Mutations in a nanobody directed at an ASCH domain-containing protein

The surface covered by the binder, a nanobody, comprised several strands of an ASCH domain-containing protein, part of a helix and the neighboring loops.

Target sequence: MADLHLALKGEYFDAIKAGTKTEEYRLCTPYWMKRLASPFGLYDRIVLTRGYPHHDDADRRLVLPWQGYTIKQITHPHFGPDPVTVYAIGVRIDDMGHR

Starting binder sequence: QLQLQESGPGLVKPSETLSLTCTVSGGSVSSSDSLWGWIRQPPGKGLEWIGHIFNGEIIAYNPSLENRVTISVDTSKNQFSLKLSSVTAADTAVYYCARFSQTEGRRPTIDVRGQGTLVTVSS

A model of the two together, with the target as the first chain:
Amino acid sequence: MADLHLALKGEYFDAIKAGTKTEEYRLCTPYWMKRLASPFGLYDRIVLTRGYPHHDDADRRLVLPWQGYTIKQITHPHFGPDPVTVYAIGVRIDDMGHR
Amino acid sequence: QLQLQESGPGLVKPSETLSLTCTVSGGSVSSSDSLWGWIRQPPGKGLEWIGHIFNGEIIAYNPSLENRVTISVDTSKNQFSLKLSSVTAADTAVYYCARFSQTEGRRPTIDVRGQGTLVTVSS
């Protein structure tokens, strides 16, 4: 079982948990390319945390099925005023294993 | 219509470099928002991703191969290429070049694929 772990700022974690945020962004750097780029899936699940909680703090942890990503160019306050190229990682709550 | 065709030697000796070229026709290797890449299928096994390139600049490789693989683009010939160094019998496979389509928040999928070329690593 392979899990991708992402630690998030509280506002982004809370929005994902509420279902209002459906994508999480990472810059297309060598680090993230190695961790994400395979189109055939490197991971079974994505584990999101609100900051860096103790491992048994379930209230600050959200486990989703791995949903893939796209590569796109965005402008986002977190990355500054200029467009950047990101992995847009799927973090939809309502996509949790429906058939 | 967009077509992809692999070319290169079908037989490579152990420890040598496997070299393949994908020729793109009916479209441009430089078209924006497209991923171009290589996959392979070893005998009796599933598809394995080798690597891809986005917009001619952002290259990603399968971590298990990254020390041995190079993908490059030649826009003047409308081609992209694969080099895989230090091959062994484990690298025997059908190799495909492909364009990957993207759906927002979901996995890239193979949009167009070449017919595939068998590369055998044998003395």

All structures and outcomes described here were model predictions, not experimental results. Residues were numbered sequentially along each chain, not by an antibody scheme. Each candidate was made from, and compared with, the best design so far, initially the starting sequence.

(1) In the presence of leucine in place of Ile58, in CDR2, predicted binding appeared essentially unaffected. Leucine lay against the target's Cys28 and Thr85, but the starting design had no reliable placement for comparison. The two aliphatic side chains are alike in size, which may explain the tie. Ile58 was kept.

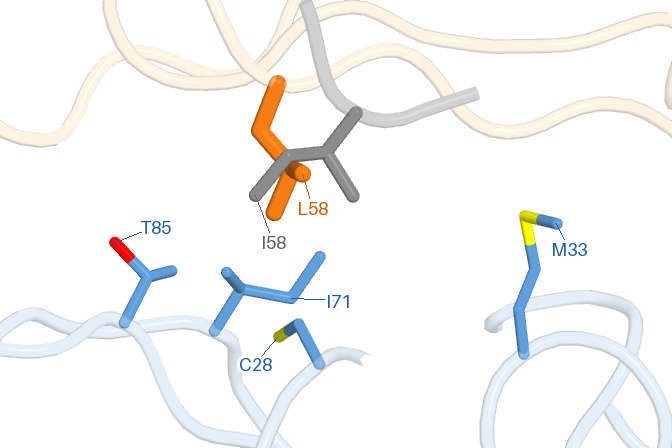
Leucine in place of Ile58 near target Cys28, Met33, Ile71 and Thr85, with the old side chain gray, the new one orange and target residues blue. Throughout, dashed lines are the polar contacts of just the one model drawn; the text goes by what most predictions agree on, which may be fewer bonds.

(2) Owing to leucine in place of Phe54 in CDR2 and tyrosine in place of Gln102 in CDR3, the complex was predicted to weaken. Neither design could be placed with confidence, so contacts offered no explanation, and neither mutation could be blamed alone. Both were dropped.

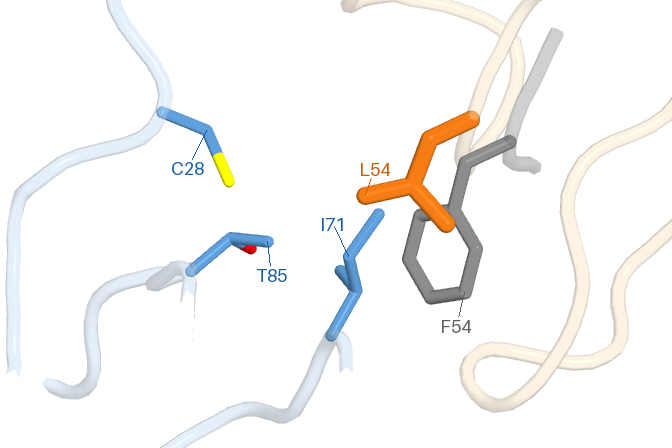
Leucine in place of Phe54, with target Cys28, Ile71 and Thr85.

(3) Relative to the best design so far, glutamate in place of Pro108, in CDR3, was predicted to disfavor complex formation. The mutation exchanged a rigid ring for a flexible acid, but with both binding modes uncertain, the cause remained open. Pro108 stayed.

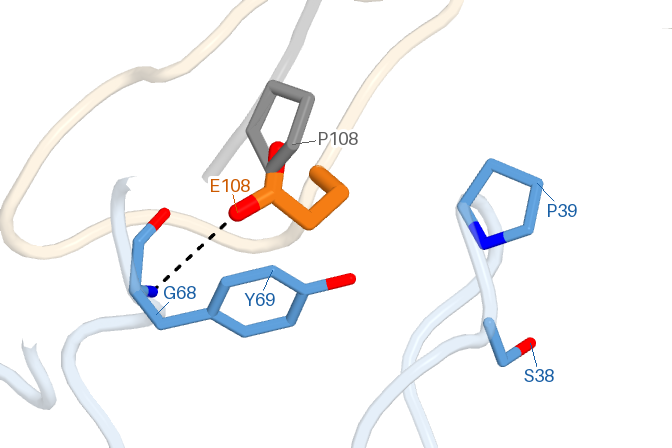
Glutamate in place of Pro108, with target Ser38, Pro39, Gly68 and Tyr69.

(4) With arginine in place of Ser32 in CDR1 and leucine in place of Gly56 in CDR2, predicted binding went up. The binder now had a defined position, yet neither new residue touched the target consistently. Any benefit was presumably indirect and could not be assigned to either mutation. Both were carried forward.

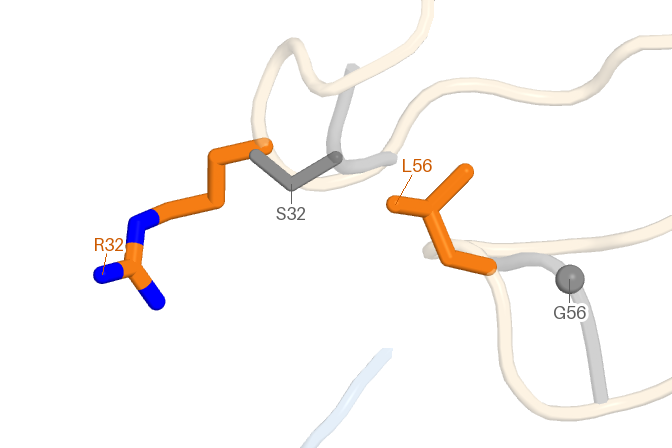
Arginine in place of Ser32 and leucine in place of Gly56, with no target residue near enough to draw.

(5) In the presence of aspartate in place of Glu104, in CDR3, modelled binding appeared enhanced. Both acids rested against the target's like-charged Glu23, but aspartate added a salt bridge to target Lys72 and a hydrogen bond from its backbone to target Arg92. The shorter side chain may have positioned the charge better. Elsewhere, the binder gained packing on target Pro39, Leu42 and Ile71, while its framework lost contacts with target Ala37 and Phe40. Asp104 was adopted.

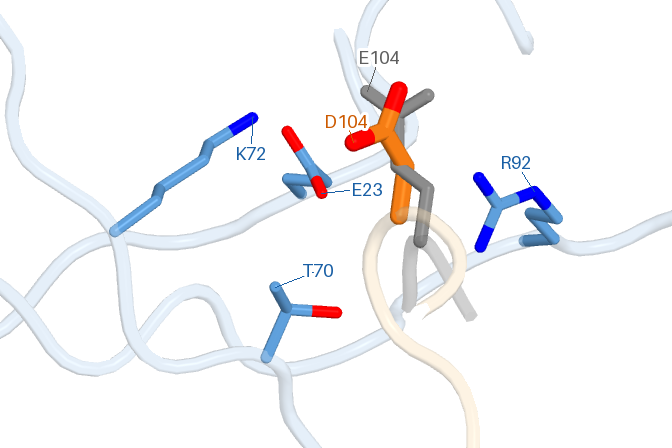
Aspartate in place of Glu104, with target Glu23, Thr70, Lys72 and Arg92.

(6) Owing to tryptophan in place of Ile58, the modelled complex weakened sharply. Isoleucine had packed against the target's Cys28 and Ile71, whereas this candidate had no dependable placement. The indole ring was probably too bulky for the site, and Ile58 was retained.

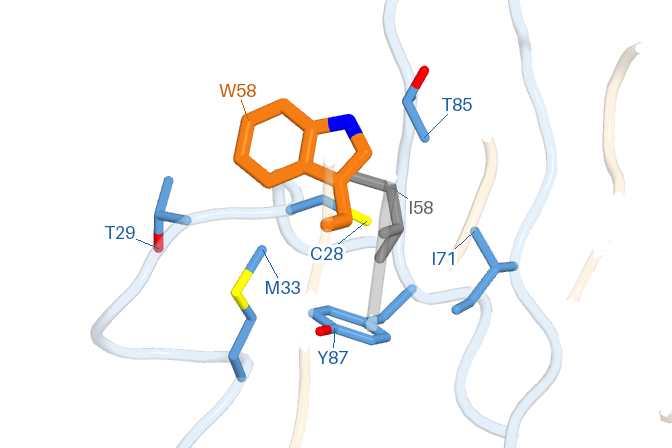
Tryptophan in place of Ile58, with target Cys28, Thr29, Met33, Ile71, Thr85 and Tyr87.

(7) Relative to the best design so far, valine in place of Thr103, in CDR3, seemed to leave predicted complex formation unaffected. Both residues hydrogen-bonded to target Thr70 through their backbone, suggesting that the threonine hydroxyl was dispensable. Binder Gly105 gained a backbone hydrogen bond with target Gly90, and binder Pro63 left target Leu42. Thr103 remained in place.

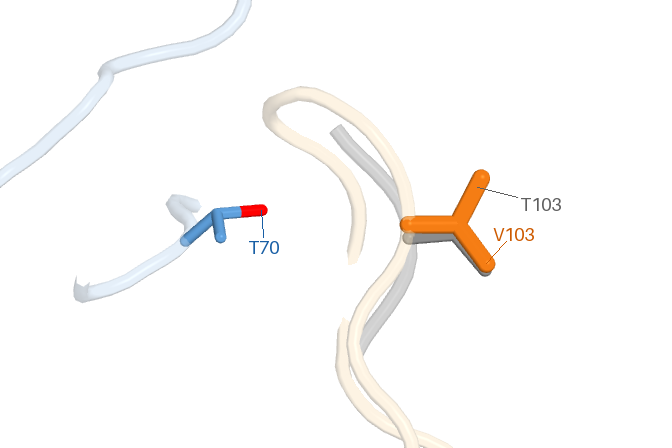
Valine in place of Thr103, with target Thr70.

(8) With glutamate in place of Ile58, predicted binding went down steeply. Isoleucine's packing on target Cys28 and Ile71 gave way to an uncertain binding mode. Burying a carboxylate against these nonpolar residues would probably carry a large desolvation cost. The mutation was discarded.

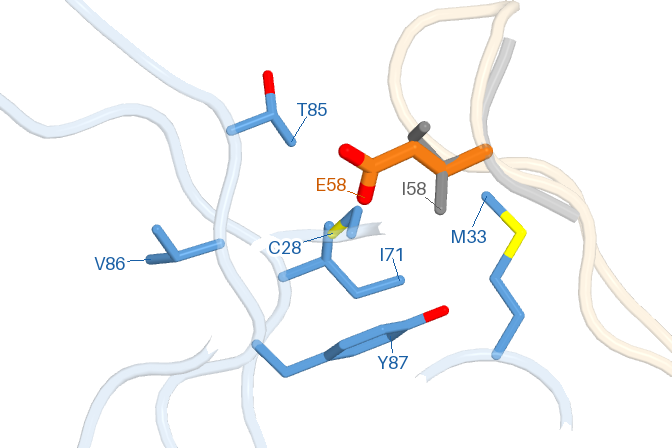
Glutamate in place of Ile58, laid onto the earlier design's pose, with target Cys28, Met33, Ile71 and Thr85.

(9) In the presence of histidine in place of Ile58, computed binding appeared diminished. Histidine touched and hydrogen-bonded to target Thr85 but gave up target Cys28 and Ile71. Although the binder gained packing on target Met33 and Phe40, its Arg107 lost hydrogen bonds to the target backbone at Trp66 and Gln67. The new polar contact apparently did not repay these losses, and Ile58 stayed.

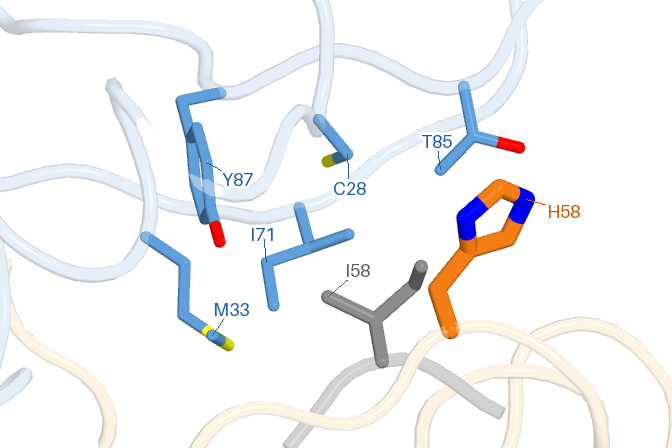
Histidine in place of Ile58, with target Cys28, Met33, Ile71, Thr85 and Tyr87.

(10) Owing to tyrosine in place of Arg107, in CDR3, the complex was expected to weaken. Arginine had lain against target Phe40 and Gln67 and hydrogen-bonded to the target backbone at Phe40, Trp66 and Gln67. Tyrosine only packed against target Trp66 and Gly68, suggesting that its large ring was a poor substitute for those polar links. It was not kept.

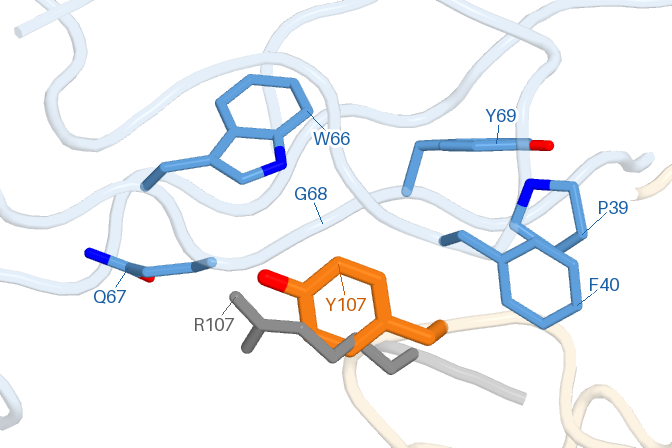
Tyrosine in place of Arg107, with target Pro39, Phe40 and Trp66 to Tyr69.

(11) Relative to the best design so far, asparagine in place of Arg107 was predicted to favor complex formation. Asparagine also lacked arginine's hydrogen bonds, resting instead on target Pro39 and Gly68. Binder Leu35 now reached target Ile71, and framework residues Ile39 and Leu47 reached target Phe40, while binder His52, Ile58 and Pro63 each lost packing. The smaller side chain may have let the nanobody seat more favorably. Asn107 was carried forward.

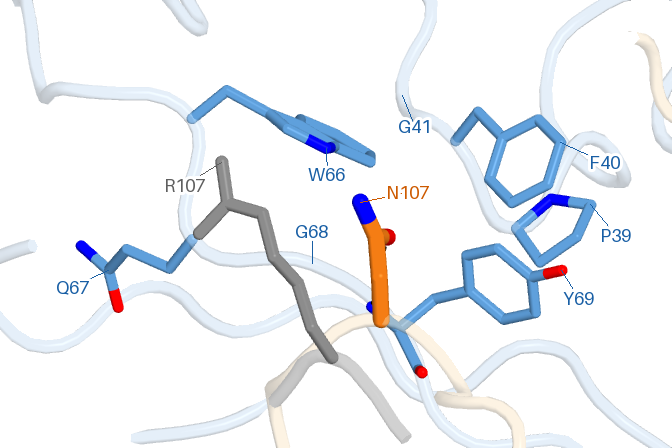
Asparagine in place of Arg107, with target Pro39 to Gly41 and Trp66 to Tyr69.

(12) With valine in place of Thr103, now alongside Asn107, predicted binding went up. The backbone hydrogen bond to target Thr70 was lost, and valine only grazed that residue. However, binder Arg106 gained a backbone hydrogen bond with target Gln67, and binder Asn107 bonded to the backbone of target Pro39 and shifted its packing from target Gly68 to Tyr69. Because this mutation had been neutral earlier, the gain probably came from a CDR3 rearrangement that depended on Asn107. Val103 was adopted.

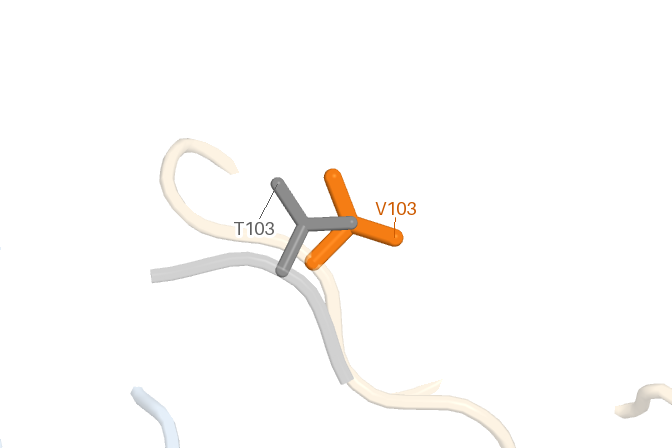
Valine in place of Thr103, with no target residue near enough to draw.

(13) In the presence of arginine in place of Phe54, predicted binding appeared greatly diminished. The phenyl ring had covered target Ile71, Lys72 and Thr85, whereas the candidate could not be positioned reliably. Losing the ring and bringing a positive charge toward that lysine may both have contributed. Phe54 was retained.

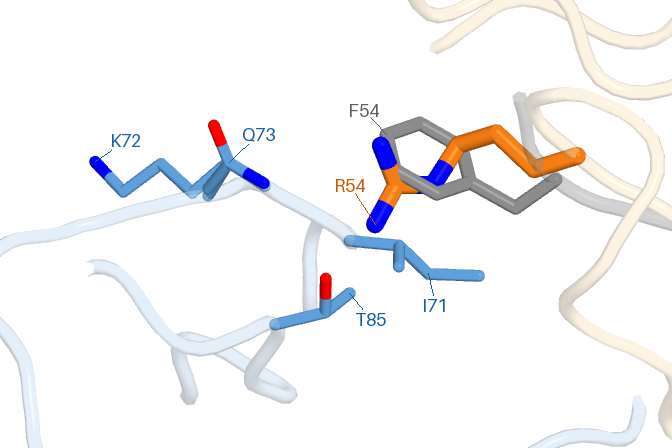
Arginine in place of Phe54, laid onto the earlier design's pose, with target Ile71, Lys72, Gln73 and Thr85.

(14) Owing to proline in place of Asn107, the modelled complex weakened greatly. Asparagine had hydrogen-bonded to the target's Trp66 and Pro39 backbone. Proline, which cannot donate a hydrogen bond, merely lay against target Phe40, Gln67 and Gly68, and binder Leu35, Ile39 and Leu47 lost their packing. Its constrained backbone may also have distorted the loop. Asn107 stayed.

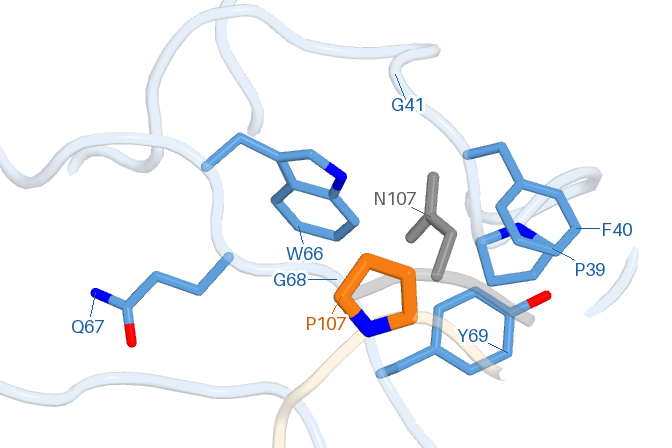
Proline in place of Asn107, with target Pro39 to Gly41 and Trp66 to Tyr69.

(15) Relative to the best design so far, methionine in place of Phe54 together with alanine in place of Val103 was predicted to strongly disfavor complex formation. No trustworthy binding mode emerged. Phe54 had packed on target Ile71, Lys72 and Thr85 while Val103 hardly met the target, making the lost ring a plausible cause, but the effects were not separated. Neither mutation was kept.

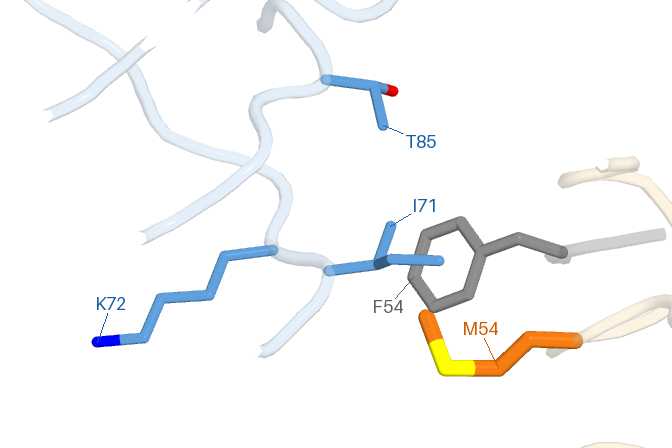
Methionine in place of Phe54, with target Ile71, Lys72 and Thr85.

(16) With serine in place of Ile58, computed binding fell sharply. Serine still touched target Thr85 but no longer reached target Cys28. The salt bridge from binder Glu66 to target Lys34 also disappeared, as did the hydrogen bond from binder Asn107 to target Pro39. Serine was probably too small and polar to fill the site, and Ile58 was kept.

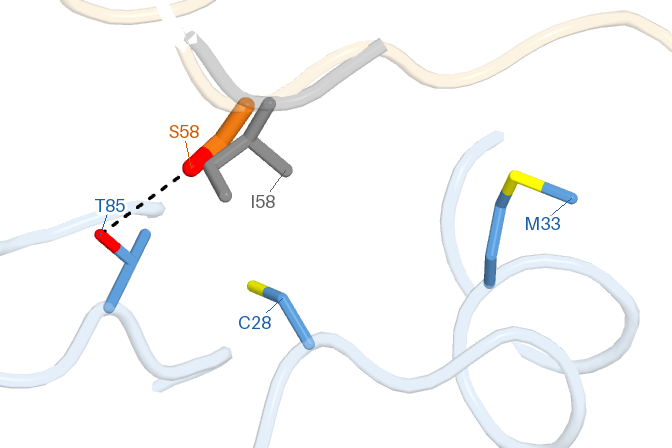
Serine in place of Ile58, with target Cys28, Met33 and Thr85.

(17) In the presence of isoleucine in place of Asn107, predicted binding appeared much diminished. Isoleucine contacted target Gly68 and formed a backbone hydrogen bond with target Gln67, but lacked asparagine's bonds to target Pro39 and Trp66 and its packing on target Tyr69. This suggested that the amide mattered as well as modest size. The mutation was discarded.

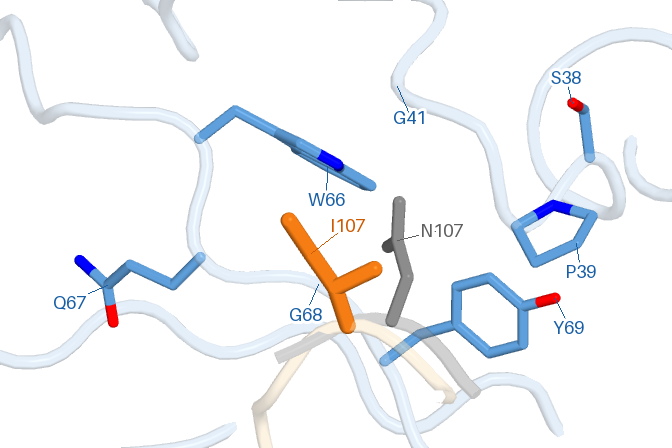
Isoleucine in place of Asn107, with target Ser38, Pro39, Gly41 and Trp66 to Tyr69.

The best design overall was candidate 12, which was predicted to bind far better than the start and had a confidently modelled interface. It carried arginine in place of Ser32, leucine in place of Gly56, valine in place of Thr103, aspartate in place of Glu104 and asparagine in place of Arg107.

Final binder sequence: QLQLQESGPGLVKPSETLSLTCTVSGGSVSSRDSLWGWIRQPPGKGLEWIGHIFNLEIIAYNPSLENRVTISVDTSKNQFSLKLSSVTAADTAVYYCARFSQVDGRNPTIDVRGQGTLVTVSS

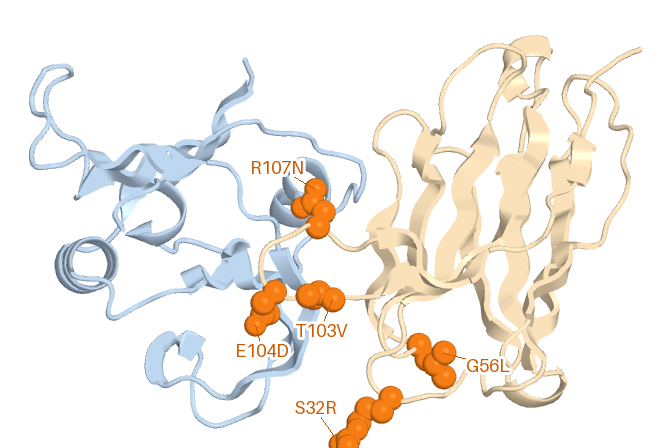
The whole final complex, with the target pale blue, the binder pale orange and side chains that differ from the start as orange spheres.

The predictions favored nonpolar coverage of two target patches. Over the target's Cys28, Ile71 and Thr85, they favored a phenyl ring at binder position 54 and a medium aliphatic residue at 58, supported by Leu35. The target loop from Ala37 to Phe40 was covered by binder Ile39, Leu47, Trp49 and Phe100, with binder Glu66 pairing with target Lys34 nearby, although none of these five positions was varied.

In CDR3, the predictions favored a compact amide at 107 that could hydrogen-bond to target Pro39 and Trp66, accompanied by valine at 103. Binder Gln102 and Pro108 covered the target strand from Tyr69 to Ile71. Aspartate was preferred to glutamate at 104, though in the final model it lacked its earlier salt bridge and remained near target Glu23. The predictions argued against bulky, charged or polar residues at 58, arginine at 54, tyrosine, proline or isoleucine at 107, and glutamate at 108.